Antibody Fv design against a turtle cystatin domain

This site asks a binder to accommodate a helix bearing both positive and negative charges, together with small hydrophobic and polar side chains on the nearby strands and loops. The target is a cystatin domain-containing protein from Durocryptodira. All structures and binding outcomes here come from computation, not measurement.

Target: MSSMGGWSETLDATRKVQVIADEVKPQLEEKDKKPYPVFVAIKYRSQMVAGTNYLIKVSVSNSNDECVHLKVFQSLPHEKKGPSLTSYETGKTKNDPLEPF

Starting Fv: VH: EVQLLESGGGVVQPGGSLRLSCAASGFTLSSHSMNWVRQAPGRGLEWVSAIMRVAGFTYYADSVKGRFTISRDNSKNTLYLQMNSLRAEDTAVYYCAKVANRGGNPALDTKLDYWGQGTLVTVSS VL: DIVMTQSPLSLPVTPGEPASISCRSSQSLELDDEYNLLDWYLQKPGQSPQLLIYLASNRASGVPDRFSGSGSGTDFTLKISRVEAEDVGVYYCMQSESFKRTFGQGTRLEIK

The two are predicted to dock like this:
Amino acid sequence: MSSMGGWSETLDATRKVQVIADEVKPQLEEKDKKPYPVFVAIKYRSQMVAGTNYLIKVSVSNSNDECVHLKVFQSLPHEKKGPSLTSYETGKTKNDPLEPF
Amino acid sequence: EVQLLESGGGVVQPGGSLRLSCAASGFTLSSHSMNWVRQAPGRGLEWVSAIMRVAGFTYYADSVKGRFTISRDNSKNTLYLQMNSLRAEDTAVYYCAKVANRGGNPALDTKLDYWGQGTLVTVSS
Amino acid sequence: DIVMTQSPLSLPVTPGEPASISCRSSQSLELDDEYNLLDWYLQKPGQSPQLLIYLASNRASGVPDRFSGSGSGTDFTLKISRVEAEDVGVYYCMQSESFKRTFGQGTRLEIK
């Protein structure tokens, strides 16, 4: 499936994507002023730039489908920088589409 | 000593249902992600389903999604696979397999370090 | 899904000689530029599968050092430096980069 604006199609999260989510989790918790004890990546999209932008759908509940959407920038590996949380949306569900923002 | 014992296999007609059990001993089942893997007679291994230790999230192969449900009962230390709408293609030995718990980095909870002996499911008319 | 392709699918070997099995994935299995999420399993005749190698190159407990795993990214190799009769069986690679694990087709190792 062709990507919109250079974004990939929505794909199932992988362990690599979960690691990225976990690395930006503290940034989310600081900005949102809320702990996220449940934080499971379920879907993602990627966009190749000088590095990679990710959109990640993260489930934040054990028993319902409450999700957050994360926009994350990962610089090139040799730049020795961890991923950065660019922006986020709360109050999403598992069925909300993962749209660029 | 870690042991996994599958049961509940048998002969069933197409469209029927079976529930497989995997009794675990020597470890706490809820502390580990668990998997079902099947093998049709004379064929290779096919991953079927997983239930994660974190949040209890479940995953399914496309071939069984919507028909099979993985679950566990922590009080009985037992993993289940509910199989509905069975098809001839589901005929296989079904194994349960334990994921090693790496403790410090859940992203590395990957290897299937212990497997049961398997239980045979035969779907035929 | 991540497709795992093994070659050869059948591998007859004379005892005492080396064996090599290739596994290729449709996507990179690297995690953090440090780990490759690729395991090898052996299923001996009449037995359940058993873990042989994990994270591409680590031998599981009790596995003889004649077994070694290597590779990164999308290309992986299992080597047996000197095949013994007890090594007969089907070898499977498996990726776990996806939470939906997938196996290769299997390589049947036989004594010729």
């Amino acid at each position: 499936m062709s990507s919109m604006g250079g974004w990939s199609e929505t794909l199932d999260a992988t362990r690599k994507v979960q690691v990225i989510a976990d690395e930006v989790k503290p940034q989310l918790e600081e900005k949102d002023k809320k702990p996220y004890p449940v934080f499971v990546a379920i879907k993602y999209r990627s966009q190749m730039v000088a590095g990679t932008n990710y959109l990640i759908k993260v489930s934040v509940s054990n028993s319902n489908d409450e999700c957050v959407h994360l926009k994350v920038f990962q610089s090139l590996p040799h730049e020795k920088k961890g991923p950065s949380l660019t922006s986020y949306e709360t109050g999403k569900t598992k069925n909300d589409p993962l749209e660029p923002f | 000593e870690v042991q996994l014992l599958e049961s509940g296999g048998g002969v069933v007609q197409p469209g029927g249902s079976l529930r497989l059990s995997c009794a675990a001993s020597g470890f706490t089942l809820s502390s580990h992600s668990m998997n079902w893997v099947r093998q049709a007679p004379g064929r290779g291994l096919e991953w079927v389903s997983a239930i994660m230790r974190v949040a209890g999230f479940t995953y399914y192969a496309d071939s069984v999604k919507g028909r099979f449900t993985i679950s566990r009962d922590n009080s009985k230390n037992t993993l289940y696979l509910q199989m509905n709408s069975l098809r001839a293609e589901d005929t296989a030995v079904y194994y349960c397999a334990k994921v090693a718990n790496r403790g410090g980095n859940p992203a590395l909870d990957t290897k299937l370090d212990y497997w049961g002996q398997g239980t045979l499911v035969t779907v035929s008319s | 899904d991540i497709v795992m392709t093994q070659s050869p699918l059948s591998l007859p070997v004379t005892p005492g000689e080396p064996a090599s099995i290739s596994c290729r994935s449709s996507q990179s299995l690297e995690l953090d530029d440090e780990y490759n999420l690729l395991d090898w399993y052996l299923q001996k005749p009449g037995q359940s599968p058993q873990l042989l190698i994990y994270l591409a190159s680590n031998r599981a407990s009790g596995v003889p050092d004649r077994f070694s795993g290597s590779g990164s990214g999308t290309d992986f190799t299992l080597k047996i430096s000197r095949v013994e009769a007890e090594d007969v069986g089907v070898y499977y690679c498996m990726q776990s980069e996806s939470f939906k694990r997938t196996f290769g087709q299997g390589t049947r190792l036989e004594i010729k």

Numbering is sequential along each chain. Initially, the light chain and CDR-H3 gather around target Arg15, while heavy-chain Phe57 lies against target Val40, Ile42 and Ser59. Each mutant is compared with its parent, the best design so far.

Light-chain S96N/E97I is predicted to be harmful. In the parent's CDR-L3, both residues hydrogen-bond to target Arg15 through their backbones, and Glu97 also bonds to target Thr14 and the Lys16 backbone. The mutant has no reliable pose, possibly because this network is disturbed.

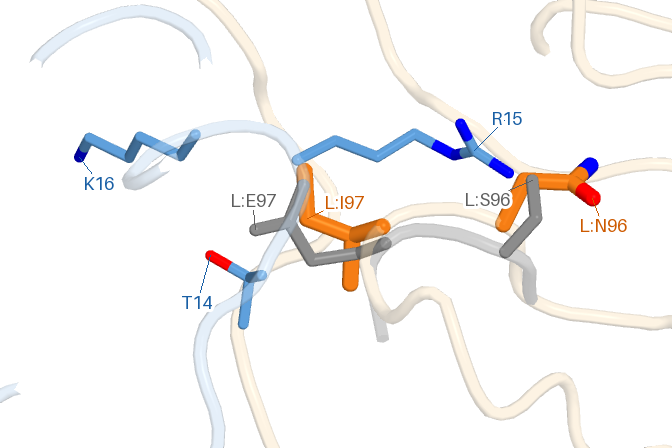
Light-chain S96N/E97I beside target Thr14, Arg15 and Lys16, with old side chains gray, new ones orange and target residues blue. Here and below, any dashes link polar atoms that lie close in one sampled model; the discussion ignores those that don't recur across predictions.

Light-chain L31F, in CDR-L1, is predicted to be deleterious. The leucine rests on target Lys16 and Val19. Phenylalanine leaves the binding mode uncertain, and its larger ring may fit this part of the helix poorly.

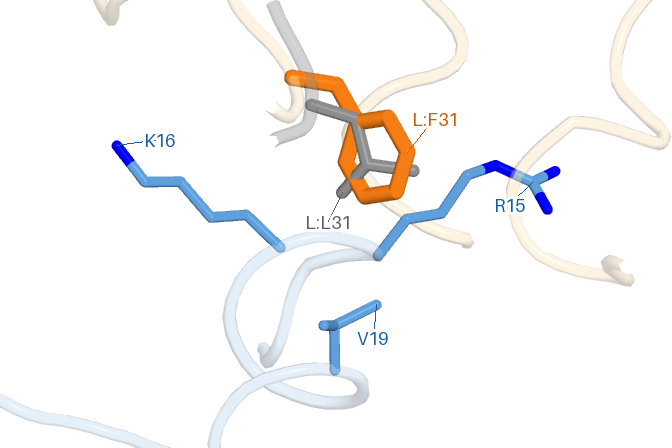
Light-chain L31F with target Arg15, Lys16 and Val19.

For heavy-chain Y59D, in CDR-H2, the predicted effect is harmful. The tyrosine only grazes target Val40, yet the mutant cannot be placed confidently. A carboxylate may be costly near that hydrophobic side chain.

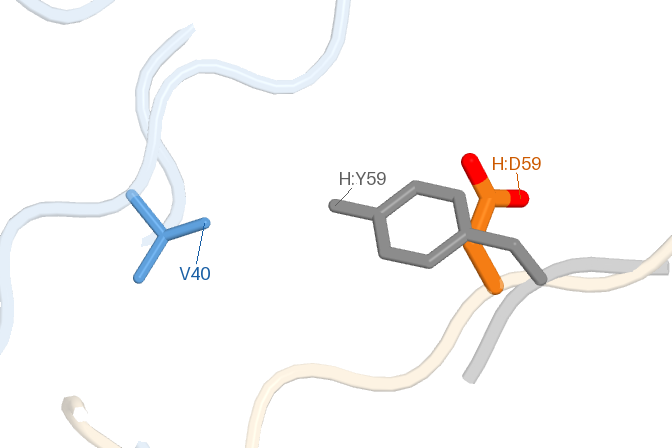
Heavy-chain Y59D with target Val40.

Light-chain E30M/S98D is predicted to be deleterious. Glu30 in CDR-L1 hardly reaches target Lys16, and Ser98 in CDR-L3 has no consistent partner. These sparse contacts do not explain the result, and the mutant's own are unresolved.

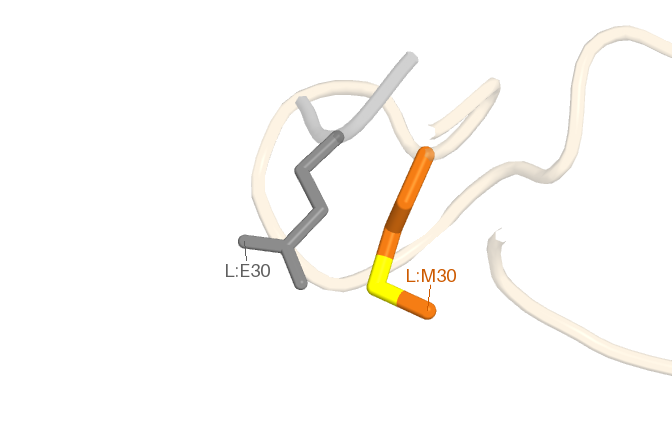
Light-chain E30M, with no target residue near enough to draw.

On its own, light-chain S96G is predicted to be harmful. Glycine could in principle keep the backbone hydrogen bond to target Arg15, but no dependable pose emerges. Serine may help hold the loop in shape.

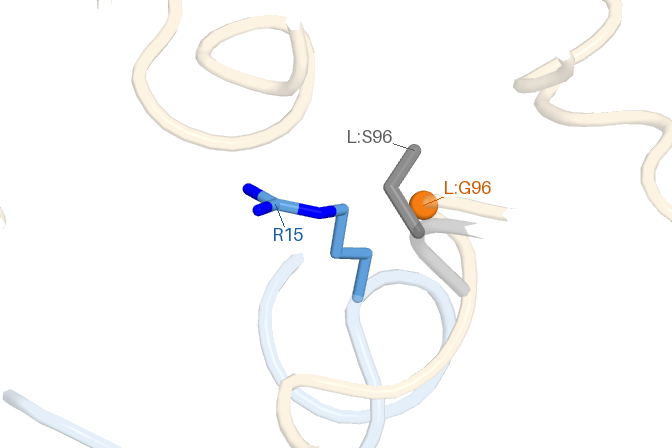
Light-chain S96G with target Arg15.

Pairing heavy-chain V54S with light-chain F99M is predicted to be deleterious. Val54 in CDR-H2 merely brushes target Val40, whereas Phe99 in CDR-L3 covers target Ala13, Thr14 and Arg15. Losing the ring is a plausible cause, though the substitutions are not separated and the mutant's placement is uncertain.

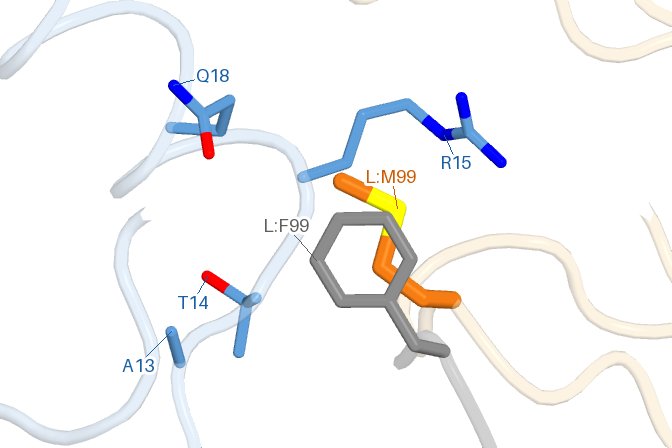
Light-chain F99M with target Ala13, Thr14, Arg15 and Gln18.

Light-chain L31K/L37P is predicted to be harmful. Within CDR-L1, Leu31 contacts target Lys16 and Val19, and Leu37 contacts target Arg15. The mutant finds no clear pose; the lysine may be repelled by those basic residues, or the proline may distort the loop.

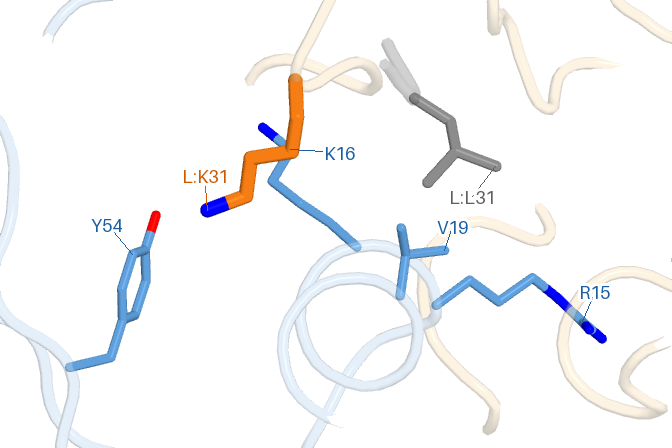
Light-chain L31K laid onto the parent's pose, with target Arg15, Lys16, Val19 and Tyr54.

Heavy-chain Y59I is predicted to be neutral and is not kept. The faint contact with target Val40 disappears, while the heavy-chain Ala55 backbone gains a hydrogen bond to target Asn62 and light-chain Phe99 reaches target Gln18. The tyrosine ring seems dispensable, which suggests that aspartate's problem is its charge or its lack of hydrophobic bulk.

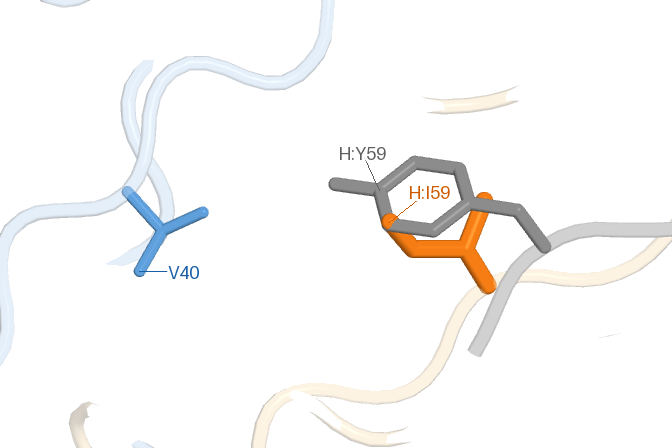
Heavy-chain Y59I with target Val40.

Together, heavy-chain F57S and light-chain S98Y are predicted to be deleterious. Serine is probably too small to replace the CDR-H2 ring against target Val40, Ile42 and Ser59. The tyrosine adds bulk where there is no stable contact and may also contribute. The resulting complex is too uncertain to interpret.

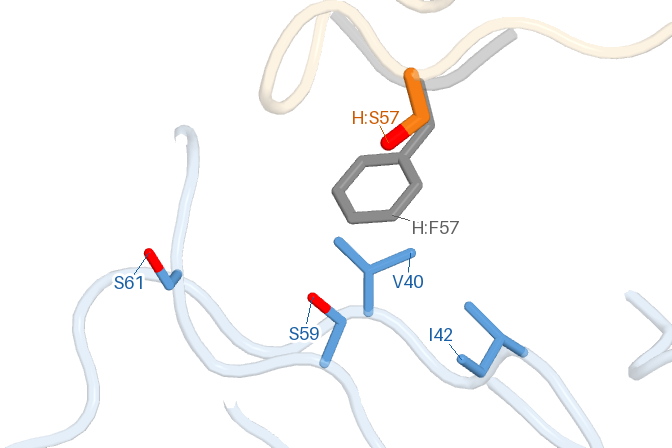
Heavy-chain F57S laid onto the parent's pose, with target Val40, Ile42, Ser59 and Ser61.

Light-chain F99Y/R101W is predicted to be harmful. It adds a hydroxyl to the ring lying on target Ala13, Thr14 and Arg15, and removes a CDR-L3 positive charge near that arginine. No trustworthy pose results. Tryptophan's bulk may outweigh any relief of repulsion.

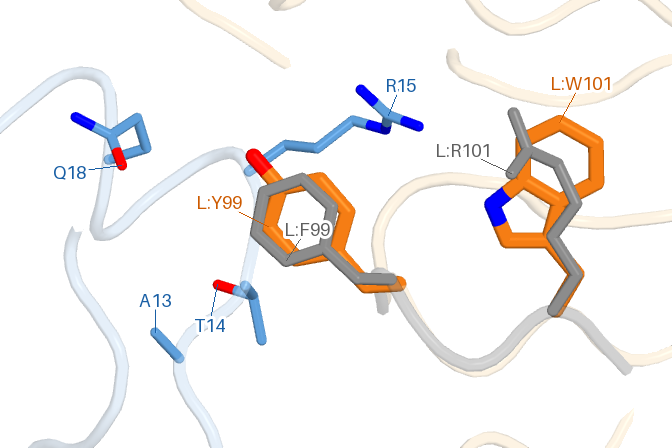
Light-chain F99Y/R101W with target Ala13, Thr14, Arg15 and Gln18.

Light-chain D32S is predicted to be strongly beneficial and becomes the parent. The CDR-L1 aspartate sits close to target Glu23, another negative charge. Serine makes no lasting target contact, while neighboring light-chain Leu31 gains packing against target Arg15. The improvement probably comes from removing repulsion, which may let the loop settle against the helix.

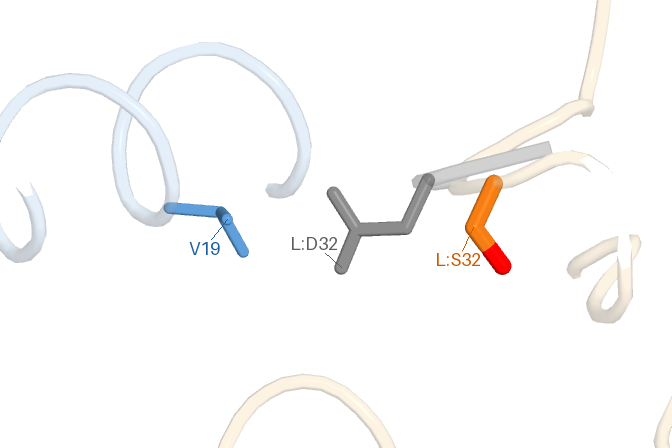
Light-chain D32S with target Val19.

Heavy-chain F57Y with light-chain F99Y is predicted to be neutral, so the parent stands. The pose shifts: heavy-chain residue 57 trades target Val40 and Ser59 for Ile42, and light-chain residue 99 trades target Thr14 for Ala13 while keeping Arg15. Heavy-chain Val54 now meets target Val40, and the backbones of heavy-chain Pro106 and Ala107 hydrogen-bond to target Arg15. Both sites apparently tolerate a similar ring, casting suspicion on the earlier tryptophan, although the parents differ.

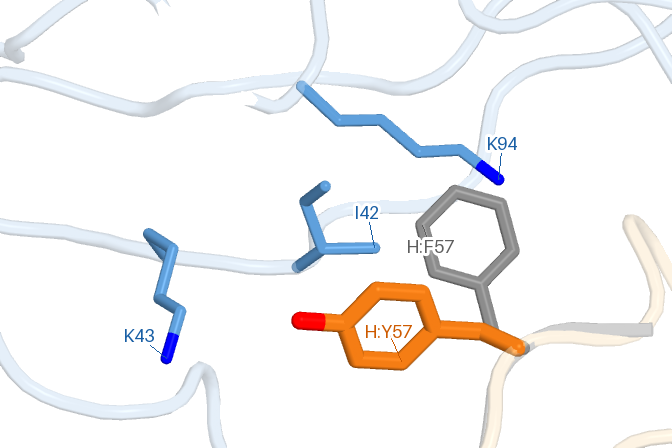
Heavy-chain F57Y, with the parent laid onto the new pose, near target Ile42, Lys43 and Lys94.

For light-chain E30W/F99L, the predicted effect is deleterious. Tryptophan, like glutamate, only skims target Lys16. Leucine replaces the ring's packing on target Thr14 and Arg15 with glancing contacts to Ala13 and Arg15. As the binder shifts, heavy-chain Phe57 moves from target Val40 to Ile42, and heavy-chain Val54 and Tyr59 meet target Val40 and Asp12, respectively. These contacts apparently fail to compensate.

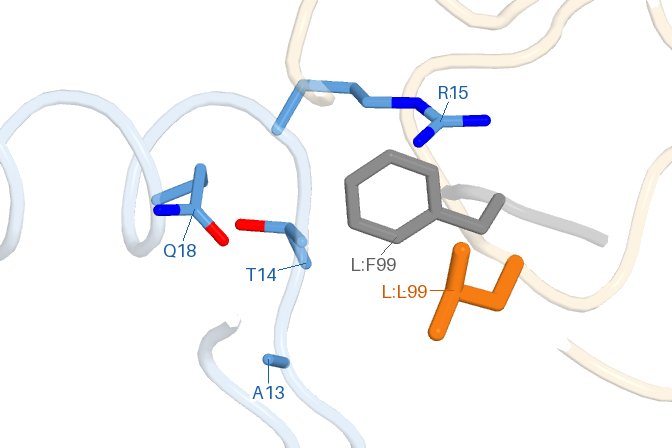
Light-chain F99L with target Ala13, Thr14, Arg15 and Gln18.

Heavy-chain F57D is predicted to be severely harmful. The ring on target Val40 and Ser59 gives way to a short, charged side chain, and no convincing pose remains. Lost packing and the cost of stripping water from a carboxylate could both contribute.

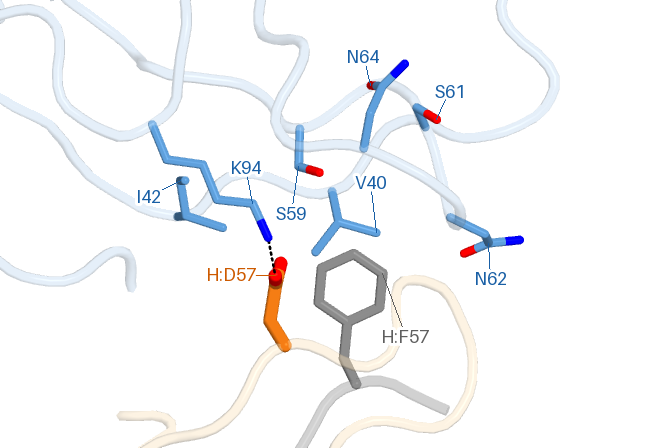
Heavy-chain F57D with target residues including Val40, Ile42 and Ser59.

Heavy-chain A107Y with light-chain E97M is predicted to be beneficial, and both are carried forward. Ala107 in CDR-H3 scarcely meets target Arg15 and Val19, whereas tyrosine packs against target Gln18 and Asp22, hydrogen-bonds to Asp22, and bonds through its backbone to Arg15. Methionine gives up glutamate's hydrogen bond to target Thr14 but keeps the packing there and the backbone bond to Arg15, and adds packing on Lys16. Its flexible, nonpolar chain may suit the lysine's hydrocarbon stem. Light-chain Leu31 also regains target Val19. Either substitution, or both, could account for the gain.

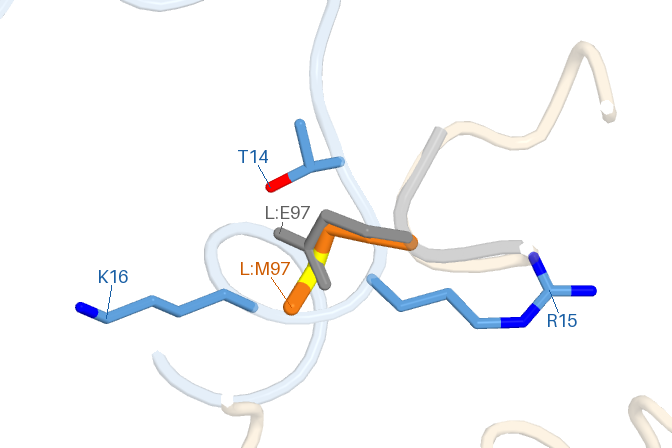
Light-chain E97M with target Thr14, Arg15 and Lys16.

Heavy-chain F57L is predicted to be deleterious. In this parent, phenylalanine spans target Val38, Val40 and Ser59, but leucine reaches only Val40. Hydrophobicity alone seems insufficient without the breadth of a ring.

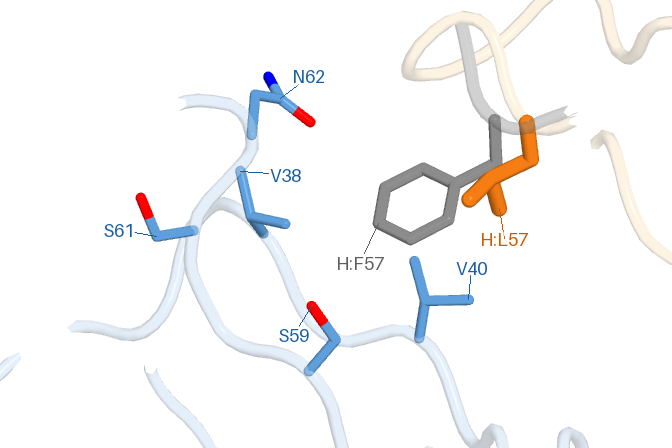
Heavy-chain F57L with target Val38, Val40, Ser59, Ser61 and Asn62.

Combining heavy-chain Y107A with light-chain F99I is predicted to be severely harmful. It removes the tyrosine against target Gln18 and Asp22 along with the phenylalanine against target Thr14 and Arg15, leaving the pose undetermined. Branched isoleucine may be a poor stand-in for a flat ring, but this mutant alone cannot apportion the loss.

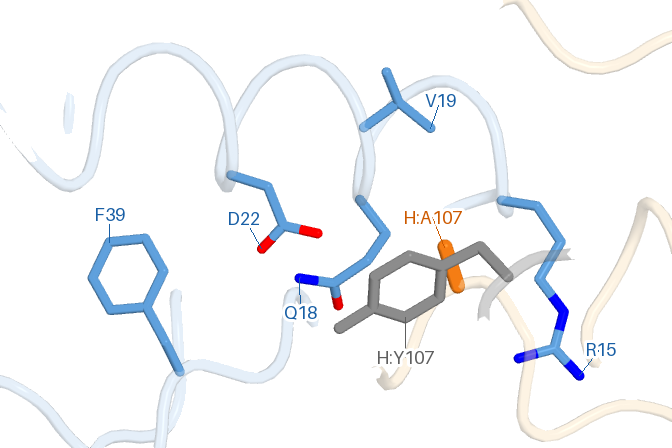
Heavy-chain Y107A with target Arg15, Gln18, Val19, Asp22 and Phe39.

Combining heavy-chain Y107A with light-chain R101S is predicted to be beneficial, and both are kept. Alanine surrenders the tyrosine's packing and hydrogen bonds and only brushes target Arg15 and Val19, while light-chain Leu31 loses target Val19. Serine has no steady partner, but it removes a positive charge beside target Arg15 without tryptophan's bulk. That relief plausibly outweighs the lost contacts, though R101S is never tested alone. The result also suggests that F99I contributes to the preceding loss.

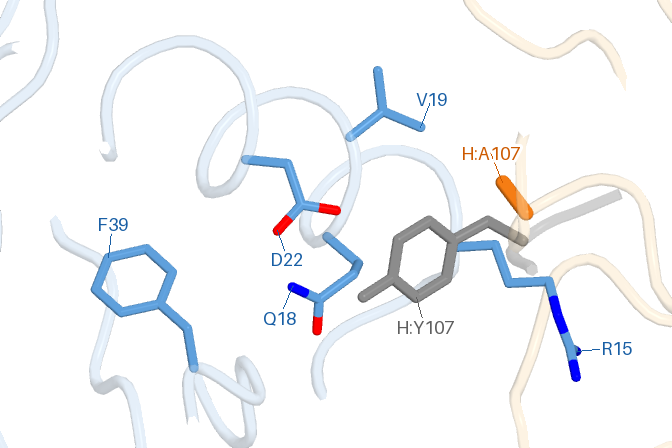
Heavy-chain Y107A with target Arg15, Gln18, Val19, Asp22 and Phe39.

This mutant is the best design overall and is predicted to be far better than the start. It carries light-chain D32S/E97M/R101S, with the heavy chain back at its original sequence, and its interface is modelled with confidence.

Final Fv: VH: EVQLLESGGGVVQPGGSLRLSCAASGFTLSSHSMNWVRQAPGRGLEWVSAIMRVAGFTYYADSVKGRFTISRDNSKNTLYLQMNSLRAEDTAVYYCAKVANRGGNPALDTKLDYWGQGTLVTVSS VL: DIVMTQSPLSLPVTPGEPASISCRSSQSLELSDEYNLLDWYLQKPGQSPQLLIYLASNRASGVPDRFSGSGSGTDFTLKISRVEAEDVGVYYCMQSMSFKSTFGQGTRLEIK

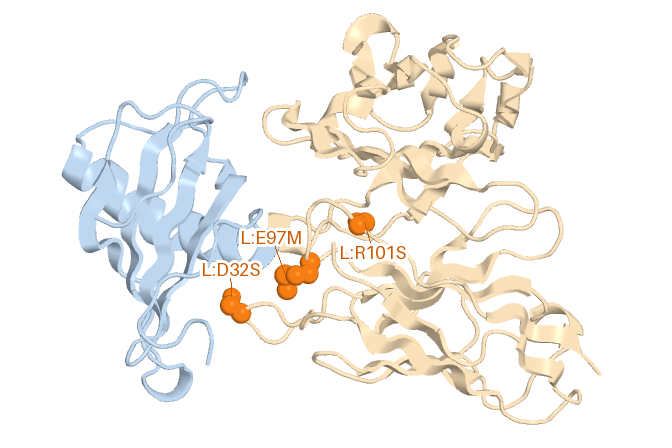
The final complex, with the target pale blue, the binder pale orange and side chains that differ from the start as orange spheres.

The predictions favor a binder that surrounds target Arg15 with uncharged packing and backbone hydrogen bonds. Light-chain Leu37 and Phe99 and heavy-chain Thr110 supply the packing, and light-chain Ser96, Met97 and Ser98 supply the bonds. Nonpolar light-chain Leu31 and Met97 lie against target Lys16. Aromatic rings are preferred at light-chain 99 and at heavy-chain 57, where phenylalanine covers target Val38, Val40, Ser59 and Asn62; tyrosine is tolerated when placed at both.

The predictions also favor small, neutral side chains where like charges would otherwise meet, most clearly at light-chain 32 near target Glu23 and probably at light-chain 101 near target Arg15. They disfavor nonaromatic replacements for either ring, aspartate near target Val40, glycine at light-chain 96 and phenylalanine at light-chain 31.